# Building a minibinder against a lipoyl-binding domain-containing protein

The target is a lipoyl-binding domain-containing protein from an Actinomycetes bacterium.

Target sequence: MASLIEHGEDLLVPERMIVAPGVGVFRTIGLNENSKLEAGQTVGMLDGPGTSVPIVSPFSGNLTSIIVEDGERLREGQPVAWLRVN

Starting design, a 94-residue minibinder: SRREKIREIFERQFERLEKHLEIAEKYEGEIDDEEFEFLLSKLKNLIKEIYEYIDEFEIDGAKMIDELMYSGFELVKKLAEIAEKYEEEEEEEQ

Here is the predicted structure of the unmutated complex.
Amino acid sequence: MASLIEHGEDLLVPERMIVAPGVGVFRTIGLNENSKLEAGQTVGMLDGPGTSVPIVSPFSGNLTSIIVEDGERLREGQPVAWLRVN
Amino acid sequence: SRREKIREIFERQFERLEKHLEIAEKYEGEIDDEEFEFLLSKLKNLIKEIYEYIDEFEIDGAKMIDELMYSGFELVKKLAEIAEKYEEEEEEEQ
């Protein structure tokens, strides 16, 4: 049943959402669409008063989008990026 | 807007899931398997639920949509596994 699987296994691979772990100002580290990530890898930083907290991916995979800009203030649980899990 | 960008990402994912349902529905009635029929019914219901969350999208609902979407793709994987097994059995009988 080739059509149910679709040619190109990427169509069956879910995208998962990466969220901000807390409040802070987003700082890019230069990752882009299609950047490969390992689970636990940092995708950006959250800066606060006297603090800098990493935003980490809980999944291994390839980034499909990053929707926040450098300097943007984020809230806890705010979507930051998606990746196609592998 | 940020809200609309997030909604668009989920809409893209939803379109992929809908395409998988359309394909699976073509095998409805061909695959004589109770689990296949059950899982297909679950996928249909899940897709209706996802649509409602996307249609009235709010950022606070993003986590729910993400979880439901993941569940939908897992259902598609199970449906594909059953269908692949069915095709293999048909080839061996010929």

Every structure and every binding effect described here is computed; none has been measured.

Mutant 1. R16→W + D66→P. In the starting design, R16 on helix 1 forms a salt bridge with the target's E15, and its side chain hydrogen-bonds to the backbone of the target's D10, L11 and V13. D66 on helix 3 pairs with the target's R16 and also meets M17. Versus the starting design, the double mutant is predicted to bind far worse, so neither mutation is kept. The model cannot place either new side chain reliably. Both mutations remove a charge that had an opposite partner on the target, which probably contributes, but the pair cannot be separated.

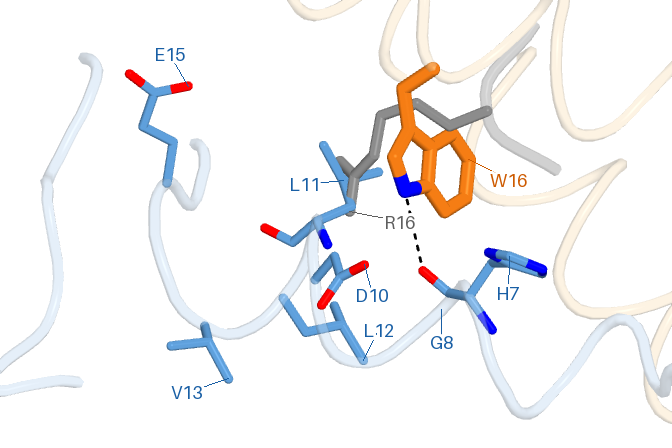
R16→W beside the target's D10, L11, V13 and E15, with the old side chain in gray, the new one in orange and the target's residues in blue. In every panel, a dashed line is a polar contact in that particular model; only those that persist from model to model count as bonds in the text.

Mutant 2. I9→P + H20→Y. Both positions are on helix 1. I9 rests against the target's W82, while H20 contacts L11 and L12 and hydrogen-bonds to the backbone of L11. Binding to the target is predicted to be greatly improved, and both mutations enter the working design. P9 still meets W82, and Y20 keeps only L12. Elsewhere, the binder's K5 gains a backbone hydrogen bond to W82 and F10 reaches M17, while R16 loses its bond to the backbone of D10. These mixed changes do not explain so large a gain, nor show which mutation matters more.

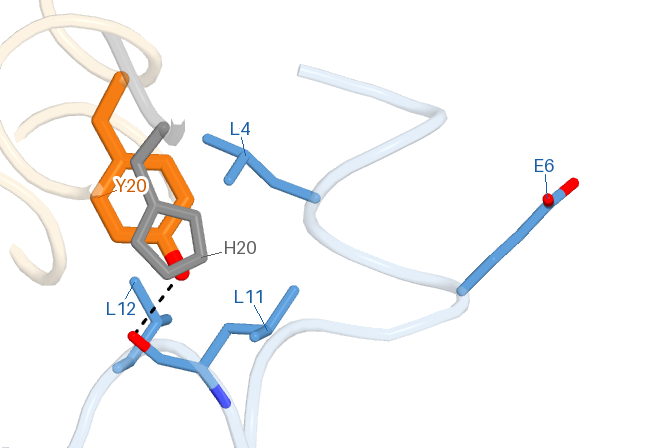
H20→Y near the target's L4, L11 and L12.

Mutant 3. F10→L + Q13→Y. F10, on helix 1, lies against the target's M17 and W82. One turn along, Q13 touches P14 and hydrogen-bonds through its side chain to the backbone of E15. Set against the working design, this variant is predicted to be far inferior, and both mutations are dropped. L10 keeps W82 but loses M17. Y13 retains both of the old contacts and adds E15 itself, yet the binder's R12 loses its salt bridge with that same E15. Leucine offers less nonpolar surface than phenylalanine, a likely part of the cost, though Q13→Y may share it.

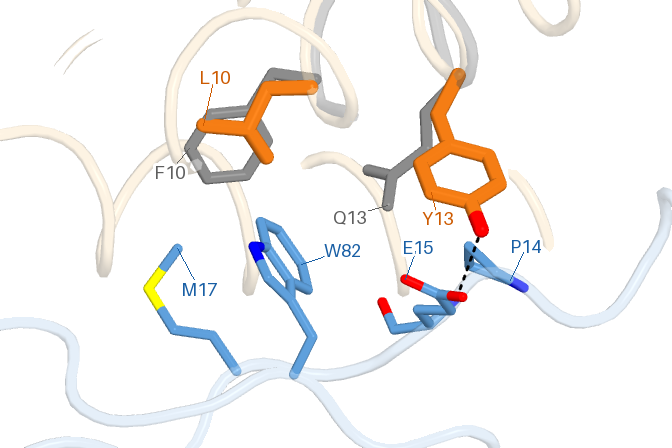
F10→L and Q13→Y alongside the target's P14, E15, M17 and W82.

Mutant 4. K5→F + Y20→W. K5, near the start of helix 1, contributes a hydrogen bond from its backbone to the target's W82; Y20 sits against L12. The change seems to hurt, by a plain margin in the prediction, and the working design stands. F5 now covers S65 and I67 but the backbone bond to W82 is gone. W20 spreads over L4, H7 and L11, and the binder's R16 loses its hydrogen bond to the backbone of L11. The lost hydrogen bonds may outweigh the added aromatic surface.

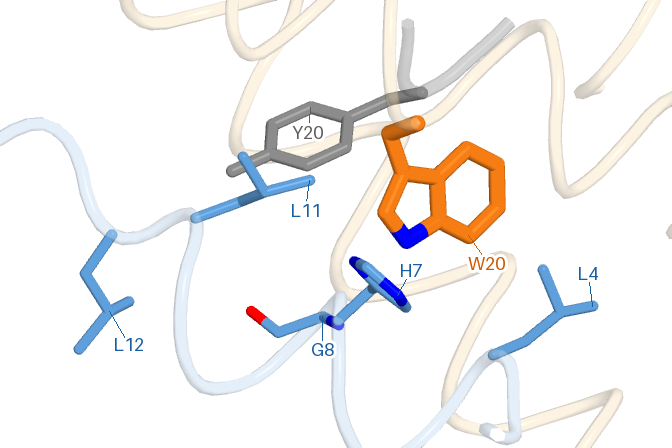
Y20→W among the target's L4, H7, L11 and L12.

Mutant 5. V76→I + L79→V. Both residues are on helix 3, at the margin of the interface: V76 makes only light contact with the target's M1 and L12, and L79 only with M1. Versus the working design, the pair is predicted to bind about equally well, and it is not carried forward. I76 still grazes L12, and V79 still grazes M1. Swapping one nonpolar side chain for another where contact is this slight probably leaves little to gain or lose.

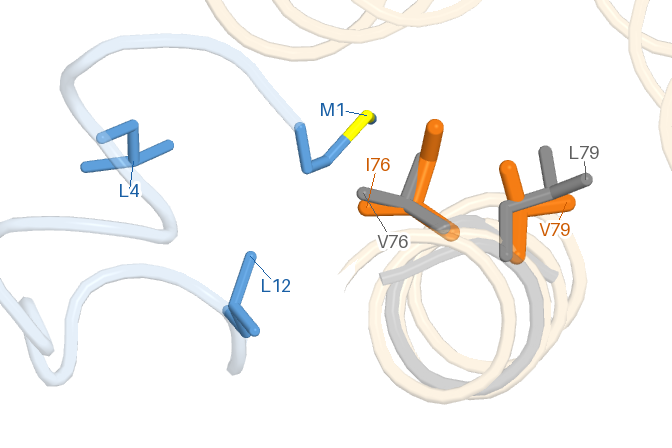
V76→I and L79→V near the target's M1, L4 and L12.

Mutant 6. Q13→H + Y27→N. Q13 touches the target's P14 and hydrogen-bonds to the backbone of E15. Y27, farther down helix 1, lies against M1 and hydrogen-bonds to its backbone. Binding to the target is predicted to be impaired, and the working design is unchanged. H13 actually gains neighbors, meeting P14, E15 and W82 and hydrogen-bonding to the side chain of E15. N27 has only loose contact with M1, A2 and S3, and the binder's R16 and Y20 lose their holds on L11 and L12. Asparagine lacks tyrosine's ring, which may explain the weaker grip at M1.

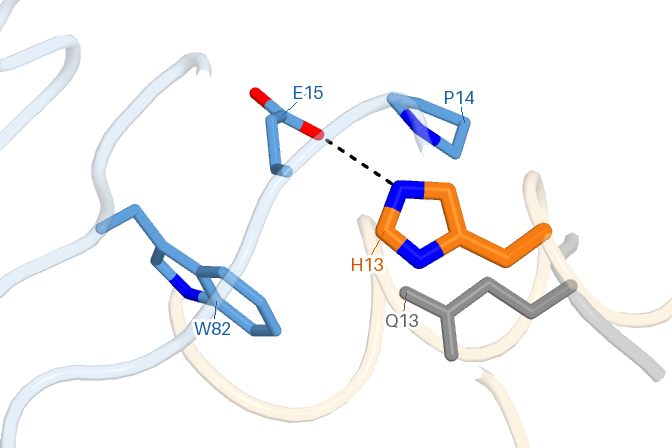
Q13→H with the target's P14, E15 and W82.

Mutant 7. K63→L + D66→G. On helix 3, K63 lies along the target's V19, and D66 makes its salt bridge with R16 while hydrogen-bonding to the backbone of M17. The variant, set against the working design, is predicted to be far inferior, so K63 and D66 both stay. L63 only skims M17 and V19, and G66 has no lasting contact at all. The binder's R16 and Y20 turn toward the backbone of D10, giving up L11 and L12. Glycine has no side chain with which to answer the target's R16, a likely part of the loss, though K63→L is not cleared.

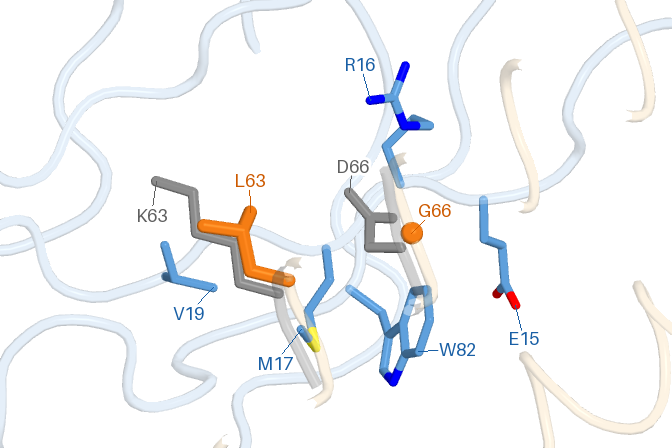
K63→L and D66→G facing the target's R16, M17 and V19.

Mutant 8. A62→R + F73→Y. Both are on helix 3. A62 is a small residue against the target's M17, and F73 lies against L12 and P14. The change seems to hurt badly, according to the prediction, and neither mutation is adopted. R62 forms a salt bridge with E76 and reaches V19 and G77, but the whole binder moves in the model. Y73 is left without a stable partner, and the binder's F10 comes away from M17. A large, charged arginine in place of a small alanine may be what pushes the binder aside.

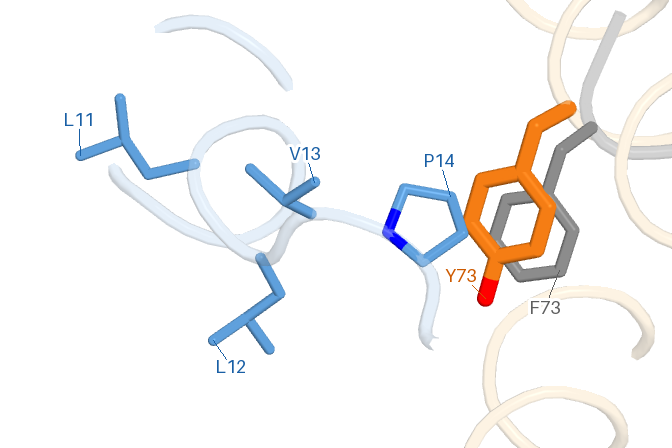
F73→Y in the A62→R background, near the target's L11, L12, V13 and P14.

Mutant 9. I6→V + F73→Y. I6, on helix 1, sits against the target's I67 and P79. F73 again starts from L12 and P14, this time with A62 intact. Versus the working design, the double mutant is predicted to bind better, and both mutations are carried forward. V6 keeps I67 and P79, while Y73 meets L11, L12 and V13. Q13 and Y20 gain hydrogen bonds to E15 and the backbone of D10, although R16 lets go of L11. Tyrosine keeps the aromatic ring, which may be why it suits this nonpolar patch. Its presence here also shifts suspicion for mutant 8 toward A62→R.

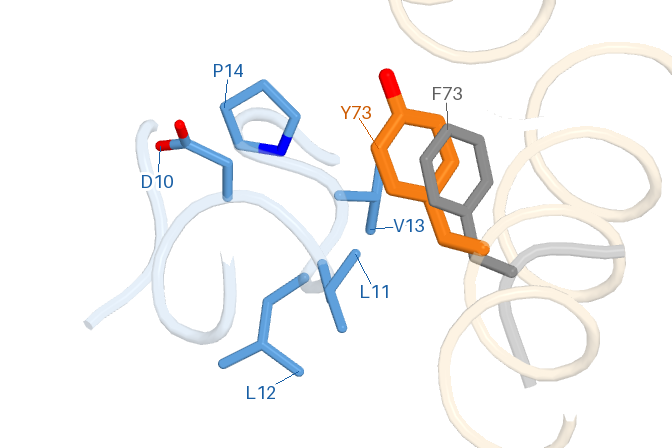
F73→Y in the I6→V background, near the target's L11, L12, V13 and P14.

Mutant 10. Q13→E + Y20→F. Q13 now touches the target's V13 and P14 and hydrogen-bonds to both the backbone and the side chain of E15. Y20 contacts L4, D10 and L11, with a hydrogen bond to the backbone of D10. Binding to the target is predicted to be severely impaired, and both mutations are rejected. E13 abandons those contacts for a salt bridge with R84. F20 covers L4, H7, G8 and L11 but loses the hydrogen bond, and Y73 loses L12 and V13. A negative side chain beside the target's negative E15 is a plausible problem; the lost tyrosine hydroxyl may be another.

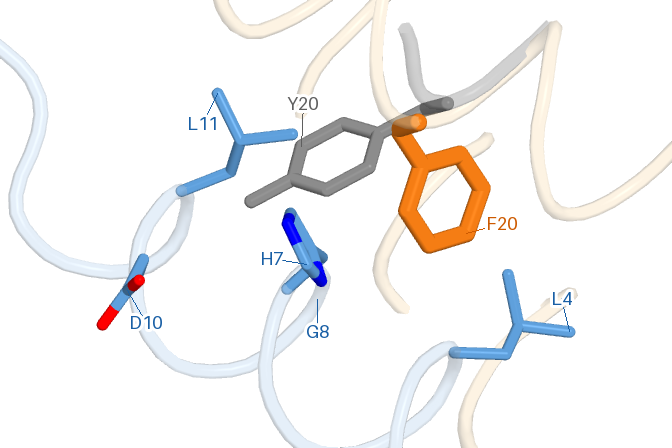
Y20→F near the target's L4, H7, D10 and L11.

Mutant 11. I23→Y + K77→R. I23, on helix 1, rests on the target's L4; K77, on helix 3, comes only lightly against L11. Set against the working design, this variant is predicted to be indistinguishable, and the design stays as it is. Y23 keeps L4 and adds A2, while R77 touches L11 as lightly as lysine did. Arginine preserves the positive charge, and the extra contact from tyrosine appears too small to matter.

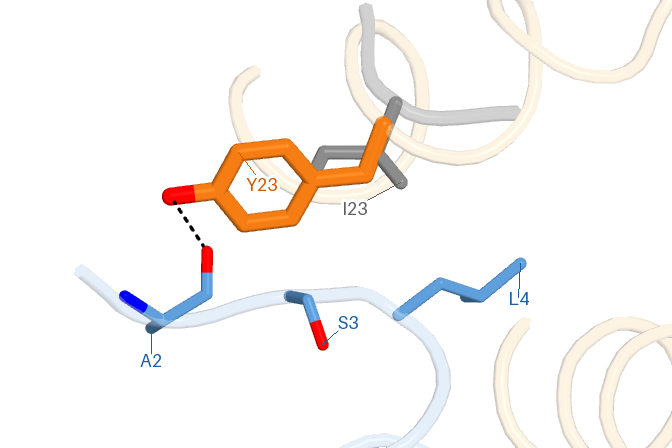
I23→Y beside the target's A2, S3 and L4.

Mutant 12. Q13→N + E81→I. Q13 has the same contacts as before mutant 10: the target's V13 and P14, and hydrogen bonds to E15. E81, on helix 3, has no settled contact with the target. The change seems to help, in the prediction, and both mutations join the working design. N13 keeps V13 and the hydrogen bond to the backbone of E15, but gives up P14 and the bond to E15's side chain. I81 still meets nothing. V6 gains a backbone hydrogen bond to W82, P9 reaches E15 and F10 regains M17. Asparagine is neutral and polar like glutamine, which fits its being tolerated; the contacts do not settle the source of the gain.

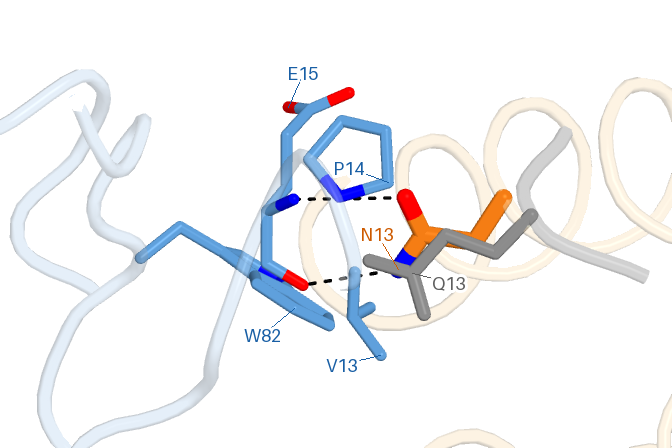
Q13→N near the target's V13, P14 and E15.

Mutant 13. E52→S + K77→R. E52, on helix 2, is away from the target, while K77 now lies against L11. Versus the working design, the pair is predicted to bind equally well, and it is set aside. S52 remains out of contact. R77 keeps L11 and adds a hydrogen bond to its backbone, but with charge already conserved, that bond seems to bring no visible advantage.

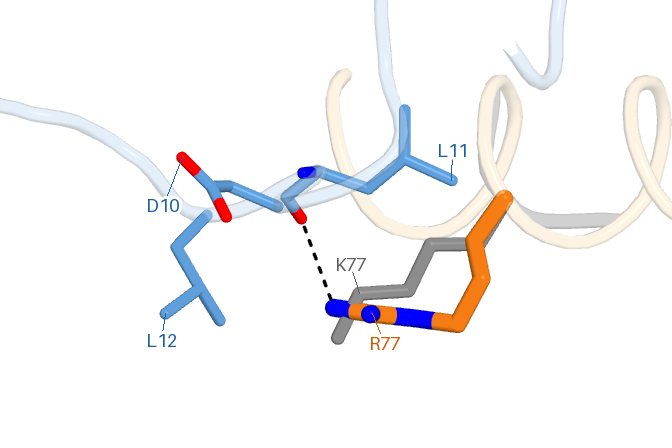
K77→R near the target's D10, L11 and L12.

Mutant 14. Y20→H + I23→Y. Y20 sits against the target's L11, and I23 against L4. Binding is predicted to be preserved, and the working design keeps Y20 and I23. H20 only brushes L4, D10 and L11, and Y23 only brushes L4. Histidine was the original residue at position 20, so tyrosine's advantage there looks uncertain; both side chains are aromatic and polar, which may make them interchangeable here.

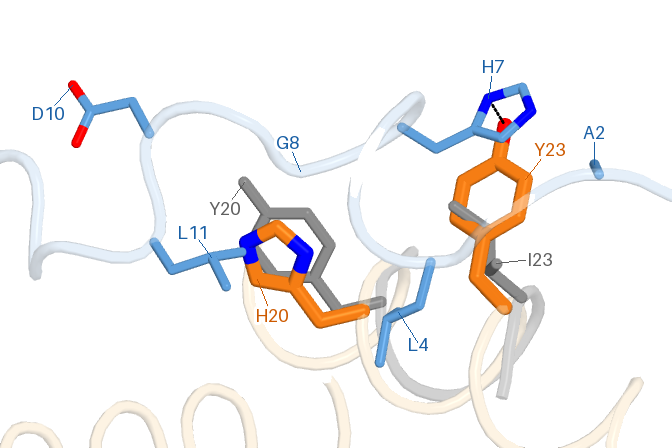
Y20→H and I23→Y around the target's L4, D10 and L11.

Mutant 15. D66→Q + E84→D. D66 holds its salt bridge with the target's R16 and touches M17; E84, farther along helix 3, lies against I5. The variant is predicted to be indistinguishable from the working design, and is not carried forward. Q66 loses the salt bridge but keeps M17 and hydrogen-bonds to its backbone. D84 still meets I5. A neutral polar side chain can apparently stand in for the charge at position 66.

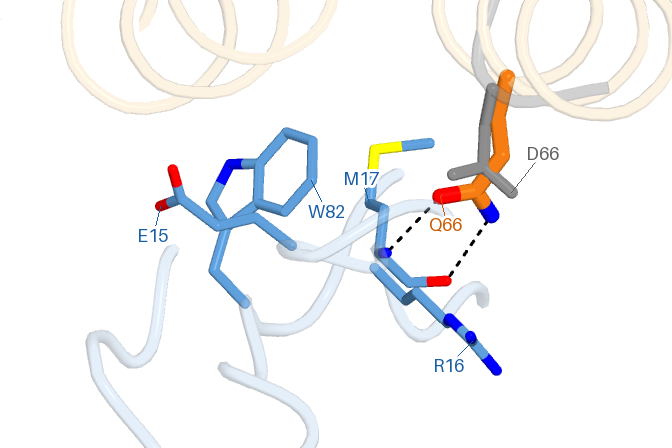
D66→Q facing the target's R16 and M17.

Mutant 16. K5→R + K77→R. K5 offers its backbone hydrogen bond to the target's W82, and K77 lies against L11. The change seems to do nothing in the prediction, and the working design remains. R5 keeps the backbone bond and adds a side-chain hydrogen bond to the backbone of I66; R77 gains one to the backbone of L11. Both swaps conserve positive charge, and the added bonds bring no detectable benefit.

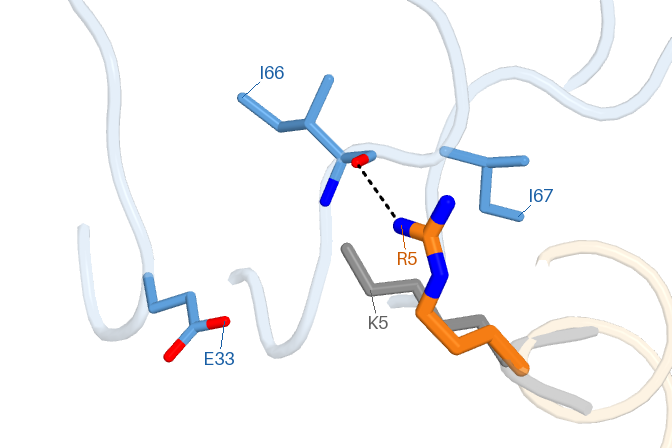
K5→R near the target's I66 and I67.

The best design is therefore the one established by mutant 12, carrying I6→V, I9→P, Q13→N, H20→Y, F73→Y and E81→I. It is predicted to bind far better than the starting design.

Final design: SRREKVREPFERNFERLEKYLEIAEKYEGEIDDEEFEFLLSKLKNLIKEIYEYIDEFEIDGAKMIDELMYSGYELVKKLAIIAEKYEEEEEEEQ

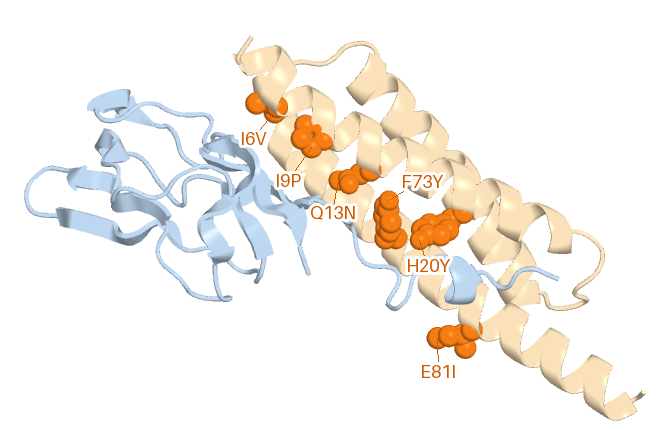
The whole final complex, with the target in pale blue, the binder in pale orange and the side chains that differ from the start as orange spheres.

What this target wants from a binder, as far as the predictions go, is two helices that combine nonpolar contact with well-placed polar groups. On helix 1, they favor a modest nonpolar residue at 6 against I67 and P79, proline at 9 and phenylalanine at 10 near W82, and a positive residue at 5, whose backbone bonds to W82. R2 and R12 pair with the target's E72 and E15, though neither was varied. Position 13 favors a small neutral amide; glutamate, tyrosine and histidine all appeared in weaker mutants, each with a partner mutation that may share the blame. Position 20 accepts tyrosine or histidine, while tryptophan and phenylalanine came with losses.

On helix 3, position 66 favors a polar side chain that can reach M17, either aspartate or glutamine; proline and glycine accompanied large losses. Alanine at 62 is the safer choice over bulky arginine, and tyrosine at 73 suits the patch around L12, V13 and P14. Positions 23 and 77 tolerate similar replacements. Best avoided are changes that strip out R16 or D66 together, or that trade hydrogen bonds for sheer aromatic bulk. Because every mutant was a double, these remain leanings rather than rules.